# Reshaping a nanobody against a bacterial Arm DNA-binding domain-containing protein

The starting design is a 115-residue nanobody that sets all three CDR loops against a bacterial Arm DNA-binding domain-containing protein.

Target sequence: MPLADLAIRRAKPADKPQKLSDAGGLYLYVTVAGAKSWRWKYRFGGKEKVLALGLYPDVSLASARDARDDARRLLAQRGGPRASTRRPQRRPP

Starting nanobody: QLQLVESGGGLVQAGGSMRLSCAASRNIDFYLMGWHRQAPGKQRELVAKIGLTLISYADSVKGRFTISRDNTKNTVYLQMNSLKVEDTAVYYCAARDLETLENYWGQGTQVTVSS

Folding the sequences together gives this model.
């Protein structure tokens, strides 16, 4: 089920960290201290990886979704967040 | 590991424009990039930052400065318009790896705005 702004605002810290899932690997990570961090989970080379996309409310739900979509596009274009899968063609003198 | 090299600084008259560049030594797709500045006798302050989509500016530069990035060239820019004497500072490029949360800094480039 995709997240809604109300669910994000109502999320309260608990004894253990919480993950509030949106879609496409995006989730809000709620720490015990109450910080709300946007994270994007994806798979690359058979490994599960996570990017930190910023803190709510500085990064809104809409902005986090945009960042996820951009990260997915960049991953498809370059094969991953690290240069090891990047095509080396356009770096010459 | 990540090296950042600023360029484009120099002397400019008040009201003028200048563009700073920051060349990164590797792919910056998944880095939060930014510009900071430090005036003589003052602490270093954030000027602008650009993540995957989110752009943010210090209040003192809103409407005058524009940050942008060209990931195909591993380069970040700061376009500075309507420059004021108080913009005089050393400008530093900064990067934060969004996977590891490690931070990296350039050596800085001097911007001097004369009246």
């Amino acid at each position: 089920m995709p997240l809604a702004d109300l669910a994000i605002r109502r999320a309260k810290p608990a004894d253990k960290p919480q993950k509030l899932s949106d879609a496409g690997g995006l989730y809000l990570y709620v720490t015990v201290a109450g910080a709300k961090s946007w994270r994007w989970k994806y798979r690359f080379g058979g490994k599960e990886k996570v990017l930190a996309l910023g803190l709510y409310p500085d990064v809104s739900l809409a902005s986090a979704r945009d960042a996820r979509d951009d990260a997915r596009r960049l991953l498809a274009q370059r094969g991953g967040p690290r240069a090891s899968t990047r095509r080396p063609q356009r770096r010459p003198p | 590991q990540l090296q950042l090299v600023e360029s484009g600084g120099g002397l400019v008259q008040a009201g003028g424009s200048m563009r700073l560049s920051c060349a990164a030594s590797r792919n910056i797709d998944f880095y939060l990039m930014g510009w900071h500045r430090q005036a003589p006798g003052k602490q270093r302050e954030l000027v602008a930052k650009i993540g995957l989509t989110l752009i943010s500016y210090a209040d003192s530069v809103k409407g005058r400065f524009t940050i942008s990035r060209d990931n195909t060239k591993n380069t970040v820019y700061l376009q500075m318009n309507s420059l004021k004497v108080e913009d005089t500072a050393v400008y530093y490029c900064a990067a934060r790896d969004l996977e590891t949360l490690e931070n990296y800094w350039g050596q800085g480039t001097q911007v001097t705005v004369s009246s």

CDR1 and CDR2 lie along a target helix, while CDR3 hydrogen-bonds to the backbone of a neighbouring strand. All structures and outcomes here are computed predictions, not experimental observations. Numbering runs sequentially along each chain rather than following an antibody scheme. Each variant is built from and compared with the baseline, meaning the best design so far.

## F30W and L101V

Binder Phe30 rests against target Leu51, Ala71, Leu74 and Pro81, while binder Leu101 grazes target Ala52. With both replaced, the modelled interface is essentially unchanged. Trp30 also reaches target Leu75 and Gly80, but some CDR2 packing on the helix is lost, which may cancel the gain.

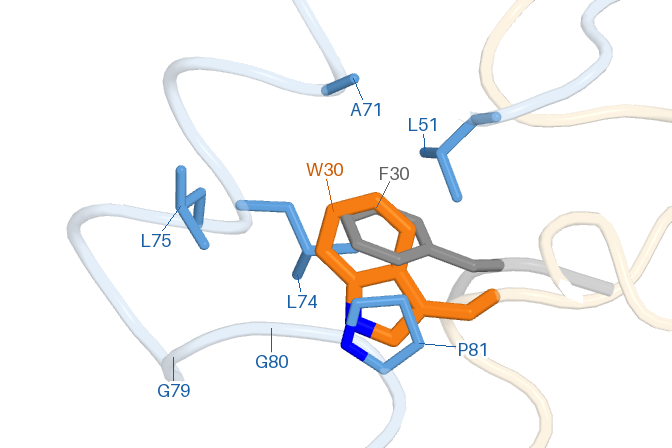
F30W, with the old side chain gray, the new one orange, and target residues including Leu51, Leu74 and Pro81 blue. The close-ups each come from a single predicted structure, whose polar contacts are dashed; only those that persist from model to model count as bonds in the text.

## F30N and L98E

Binder Phe30 occupies that hydrophobic patch, and binder Leu98 shares a backbone hydrogen bond with target Ala52. The modelled interface deteriorates sharply, leaving no reliable pose. A polar asparagine probably suits the patch poorly, though the glutamate may contribute.

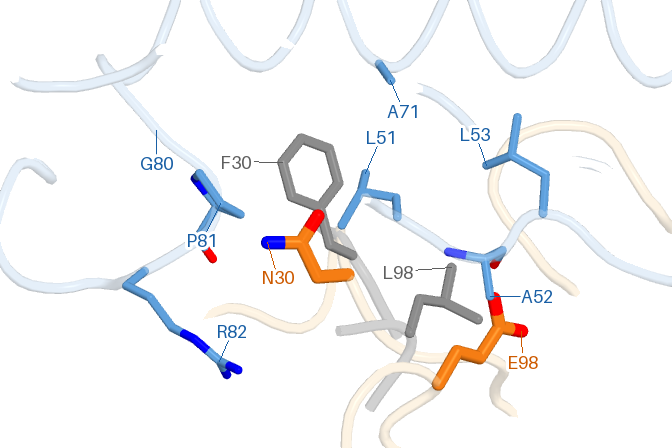
F30N and L98E laid onto the baseline pose, near target Leu51, Ala52 and Pro81.

## T53V and L54R

In CDR2, Thr53 leans on target Asp66, and Leu54 brushes target Asp58 and Val59. The modelled interface holds level. Val53 extends to target Ala67 and Asp70, and Arg54 forms a salt bridge with target Asp58. The cost of desolvating those charges may offset their attraction.

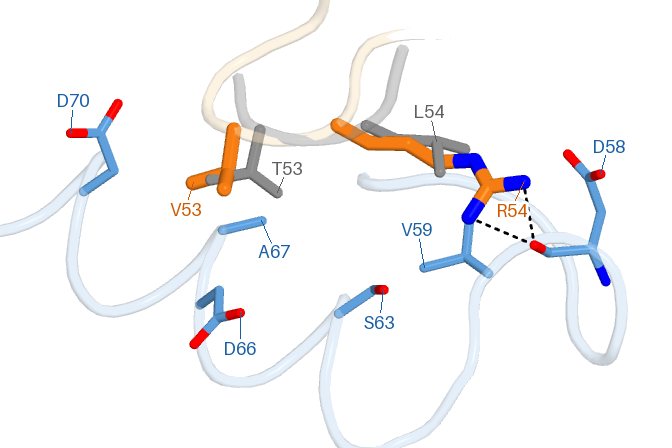
T53V and L54R beside target Asp58, Asp66, Ala67 and Asp70.

## L98F and T100D

In CDR3, Leu98 pairs with the backbone of target Ala52, and Thr100 lightly contacts target Arg82. A large deterioration of the modelled interface follows, with no dependable placement. Either the ring's bulk or the added charge could disturb the loop.

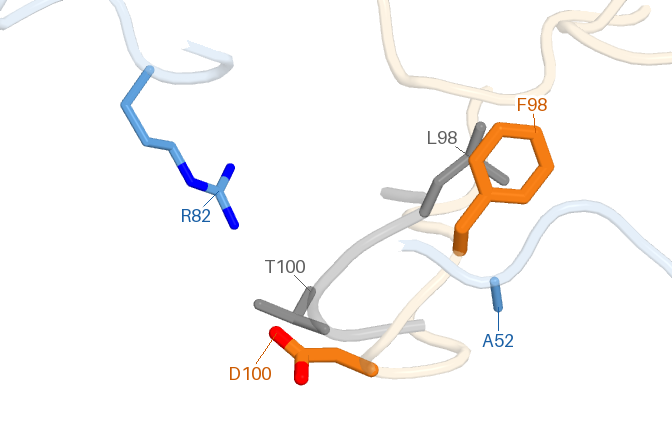
L98F and T100D superimposed on the baseline pose, with target Ala52 and Arg82.

## T53W and D97W

Binder Thr53 touches target Asp66, and binder Asp97 forms a salt bridge with target Arg82. With tryptophan at both positions, the modelled interface deteriorates severely and the pose becomes uncertain. The lost charge pair and crowding at the helix are both plausible causes.

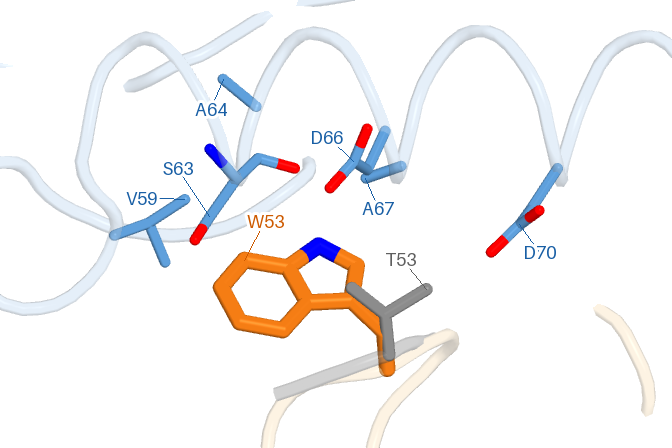
T53W near target Ser63, Asp66, Ala67 and Asp70.

## Y31T and E99T

Binder Tyr31 skims target Arg82, while binder Glu99 hydrogen-bonds to target Tyr42 and lies against target Leu51. The modelled interface deteriorates greatly, and no trustworthy pose emerges. Short, branched threonines may lack the necessary reach or alter the loops' shape.

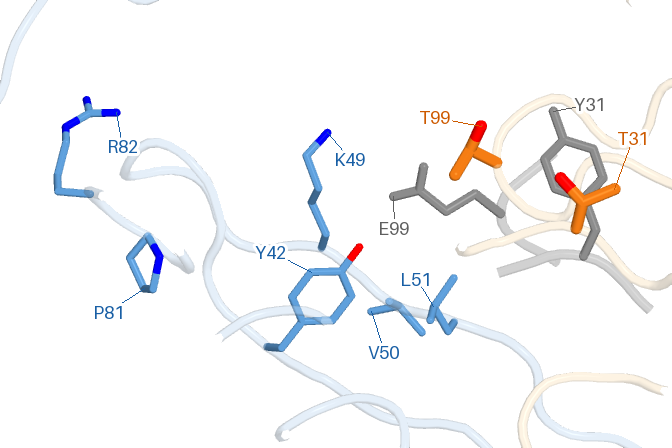
Y31T and E99T with target Tyr42, Leu51 and Arg82.

## L52V and L54A

Binder Leu52 covers target Ala67 and Ala71, and binder Leu54 just reaches target Asp58 and Val59. Shortening both makes the modelled interface deteriorate, with no settled pose. Alanines project little from a helix, so covering them probably takes a longer side chain.

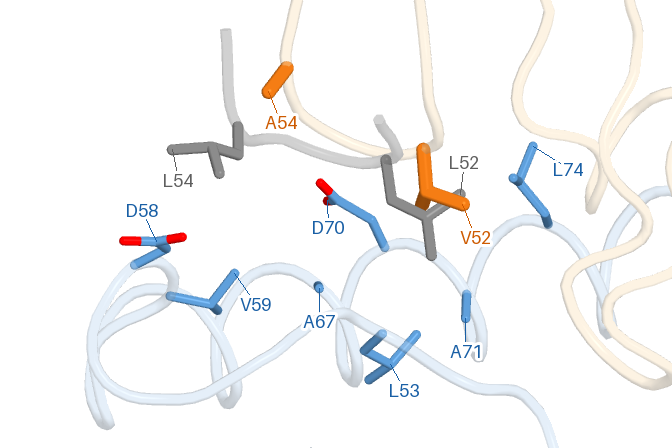
L52V and L54A near target Val59, Ala67 and Ala71.

## T53V and S56T

Binder Thr53 meets target Asp66, whereas binder Ser56 has no consistent partner. There is no appreciable change in the modelled interface. Val53 keeps that contact and adds target Ala67, suggesting that the threonine hydroxyl is dispensable in this baseline.

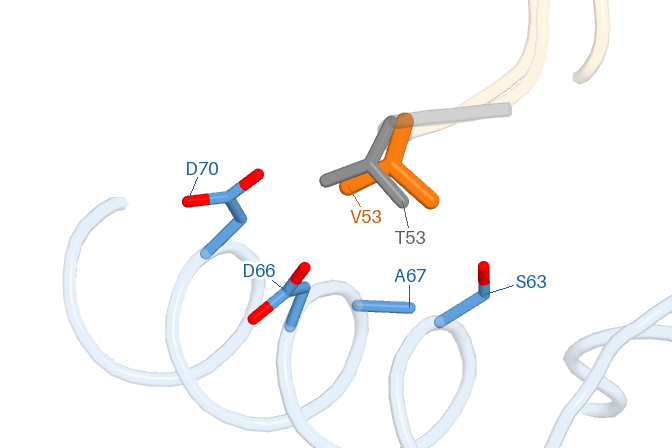
T53V facing target Ser63, Asp66, Ala67 and Asp70.

## T53V and L54I

Binder Thr53, against target Asp66, is now replaced along with binder Leu54, at the fringe of target Asp58 and Val59. The modelled interface comes out about even. The pose shifts, with Ile54 against target Val59 and Ser63, and Val53 against target Asp66, Ala67 and Asp70. Extra contacts alone evidently do not guarantee a gain.

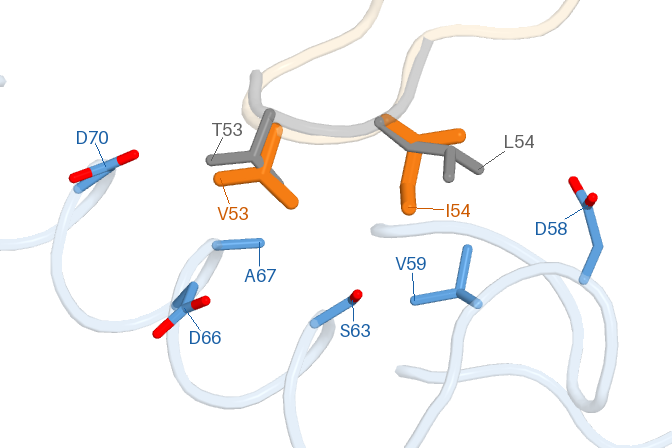
T53V and L54I, with the old binder laid onto the new pose, near target Val59, Ser63 and Asp66.

## D97Y and T100E

Both binder positions face target Arg82, Asp97 through its salt bridge and Thr100 only marginally. The modelled interface deteriorates steeply, and the nanobody cannot be placed reliably. A nearby glutamate apparently cannot stand in for Asp97, although it could also be harmful itself.

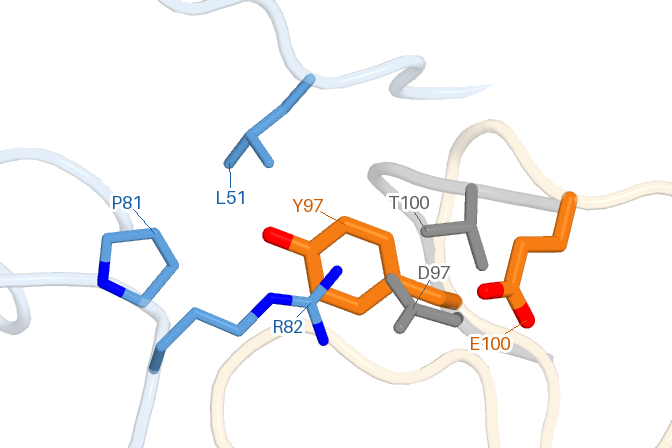
D97Y and T100E overlaid on the baseline pose, with target Leu51, Pro81 and Arg82.

## F30V and T53I

Binder Phe30 spans target Leu51, Ala71, Leu74 and Pro81, and binder Thr53 adjoins target Asp66. Here the modelled interface deteriorates heavily, without a clear pose. Valine is probably too short to bridge strand and helix, but the isoleucine's effect cannot be separated out.

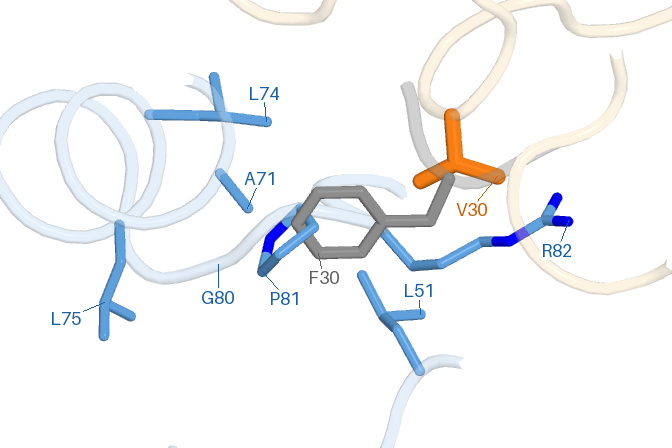
F30V among target Leu51, Ala71, Leu74 and Pro81.

## D29G and L32E

Binder Asp29 lies against target Leu74 and forms a salt bridge with target Arg78, while binder Leu32 makes no lasting contact. The modelled interface improves, and both replacements enter the baseline.

Gly29 gives up the salt bridge and hardly reaches Leu74, but binder Phe30 now also meets target Tyr42. Glycine's backbone freedom may let the ring settle better. Glu32 has no steady target partner, yet could equally be reshaping the loop.

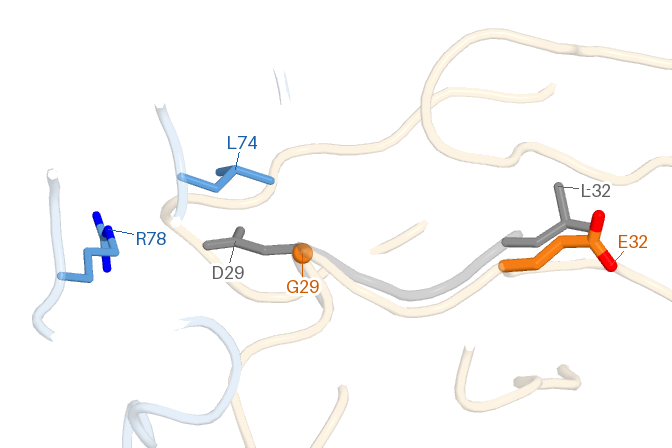
D29G and L32E with target Leu74 and Arg78.

## G29A and F30N

In the new baseline, binder Gly29 grazes target Leu74, and binder Phe30 nestles among target Trp40, Tyr42, Leu51, Ala71, Leu74 and Pro81. The modelled interface deteriorates drastically and loses its defined pose. Both variants carrying Asn30 fare alike, which points toward the missing ring without clearing Ala29.

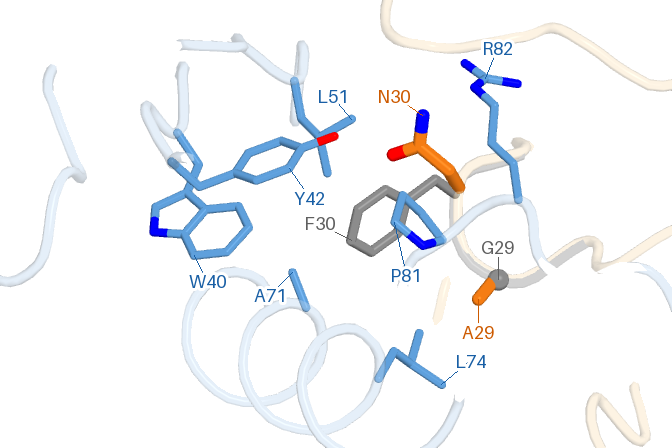
G29A and F30N laid onto the baseline pose, near target Trp40, Tyr42 and Leu74.

## F30L and L98M

Binder Phe30 fills that same pocket, and binder Leu98 holds the backbone of target Ala52. With these hydrophobic replacements, the modelled interface deteriorates.

Met98 preserves the backbone bond and adds target Leu53, but Leu30 retains only target Leu51. Hydrogen bonds from binder Tyr31 to target Arg82 and from binder Glu99 to target Tyr42 also disappear. The pocket seems to need a ring's breadth as well as hydrophobicity.

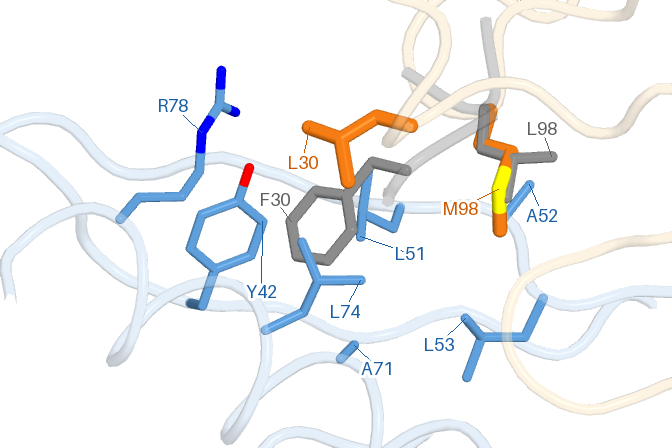
F30L and L98M beside target Tyr42, Leu51, Ala52 and Leu53.

## Y31F and T53V

Binder Tyr31 hydrogen-bonds to target Arg82 in this baseline, and binder Thr53 contacts target Asp66 and Ala67. Removing both hydroxyls leaves the modelled interface much as it was. Phe31 has no stable contact, while Val53 adds target Ser63. The lost bond may matter little, or the extra packing may compensate.

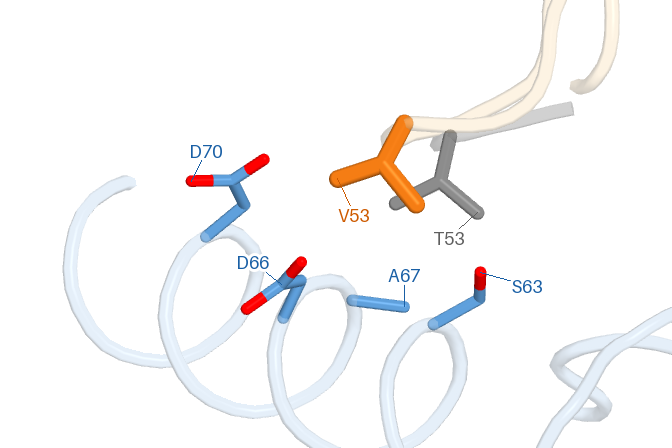
T53V alongside target Ser63, Asp66 and Ala67.

## G51A and R96Q

Neither Gly51 in CDR2 nor Arg96 in CDR3 touches the target consistently. The modelled interface improves greatly, and this variant becomes the baseline.

The new residues make no steady contact either. However, binder Leu52 gains packing on target Asp70 and Ala71, and binder Thr53 on Asp70, while binder Glu99 lets go of target Tyr42 and Leu51. Alanine may stiffen CDR2, and removing the arginine may reshape CDR3 or ease repulsion from a basic target. The contacts cannot tell these explanations apart.

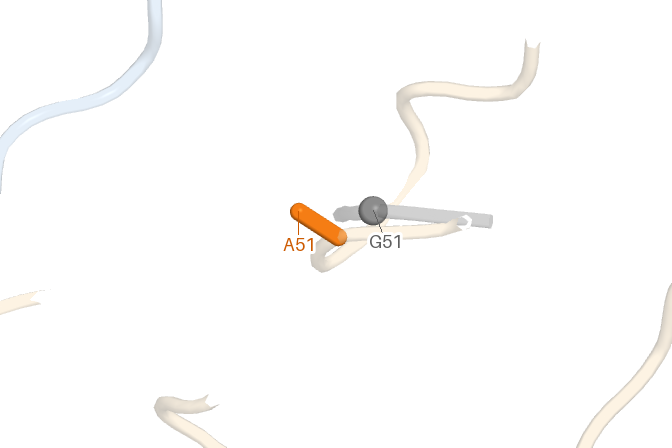
G51A, with no target residue close enough to be drawn.

## L52A and L101R

Binder Leu52 now lies across target Ala67, Asp70 and Ala71, and binder Leu101 brushes target Ala52. The result is a major deterioration of the modelled interface, with no credible pose. Alanine likely leaves the helix uncovered, and the added positive charge may also hurt.

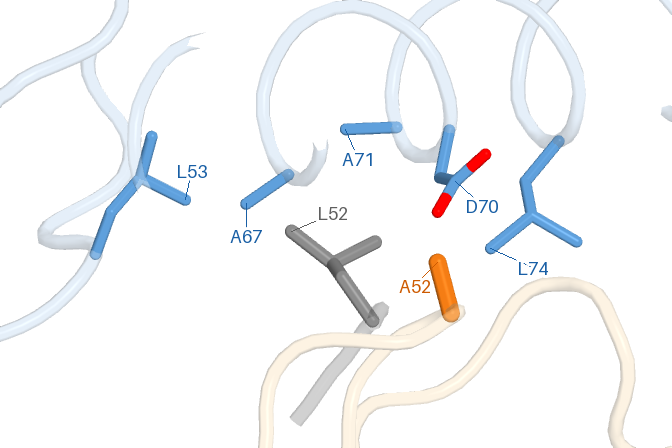
L52A opposite target Ala67, Asp70 and Ala71.

## G29I and L54W

Binder Gly29 sits at the edge of target Leu74, while binder Leu54 fits against target Leu53, Val59, Ser63 and Ala67. The modelled interface deteriorates substantially.

Ile29 presses on Leu74, and Trp54 trades target Ser63 for target Gly54. Meanwhile, binder Phe30 loses Leu74, binder Leu52 loses target Asp70, and binder Thr53 loses its hydrogen bond to the backbone of target Ala67. The added bulk probably displaces these neighbours.

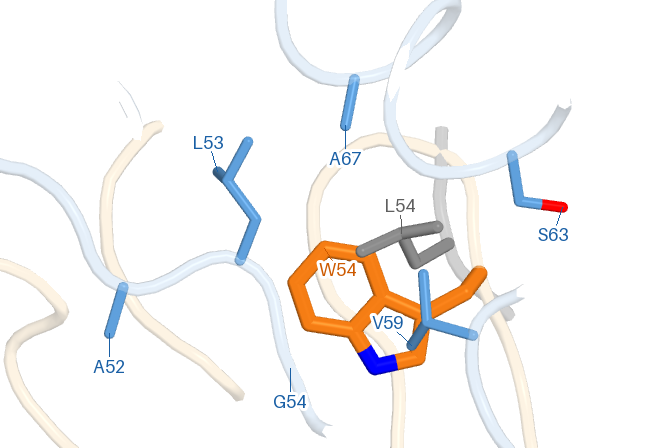
L54W near target Leu53, Gly54, Val59 and Ala67.

## The design with D29G, L32E, G51A and R96Q

The best design overall carries these four replacements. Its modelled interface is greatly improved over the start and is predicted with confidence.

Final nanobody: QLQLVESGGGLVQAGGSMRLSCAASRNIGFYEMGWHRQAPGKQRELVAKIALTLISYADSVKGRFTISRDNTKNTVYLQMNSLKVEDTAVYYCAAQDLETLENYWGQGTQVTVSS

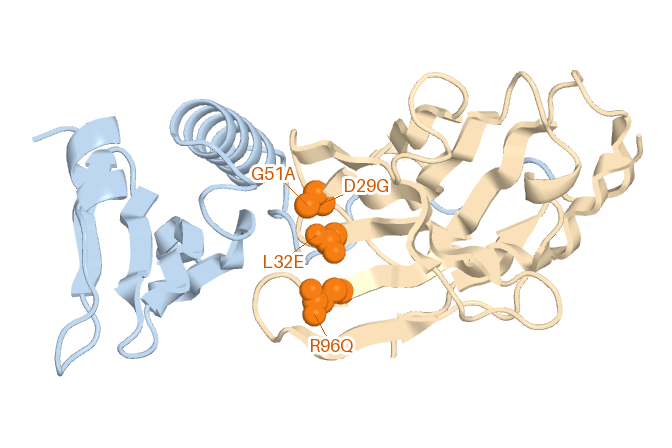
The whole final complex, with the target pale blue, the binder pale orange and side chains that differ from the start as orange spheres.

## What this target wants from a binder

The predictions favor an aromatic ring at binder position 30, in the pocket lined by target Trp40, Tyr42, Leu51, Ala71, Leu74 and Pro81. Phenylalanine fits, and tryptophan is tolerated in the starting design. Along the helix, they favor leucine at binder position 52, a compact threonine or valine at 53, and leucine at 54, where isoleucine and arginine are also tolerated in the starting design.

In the favored CDR3 arrangement, binder Leu98 bonds to the backbone of target Ala52, binder Asp97 pairs with target Arg82, and binder Glu99 bridges target Lys49 and Arg82.

Since replacements come in pairs, individual preferences remain inferences. Still, the predictions argue against shrinking binder residues 30 or 52, removing the acids at 97 or 99, or enlarging 29 and 54 together. They favor keeping the main contact residues and adjusting their neighbours, which can help while scarcely touching the target themselves.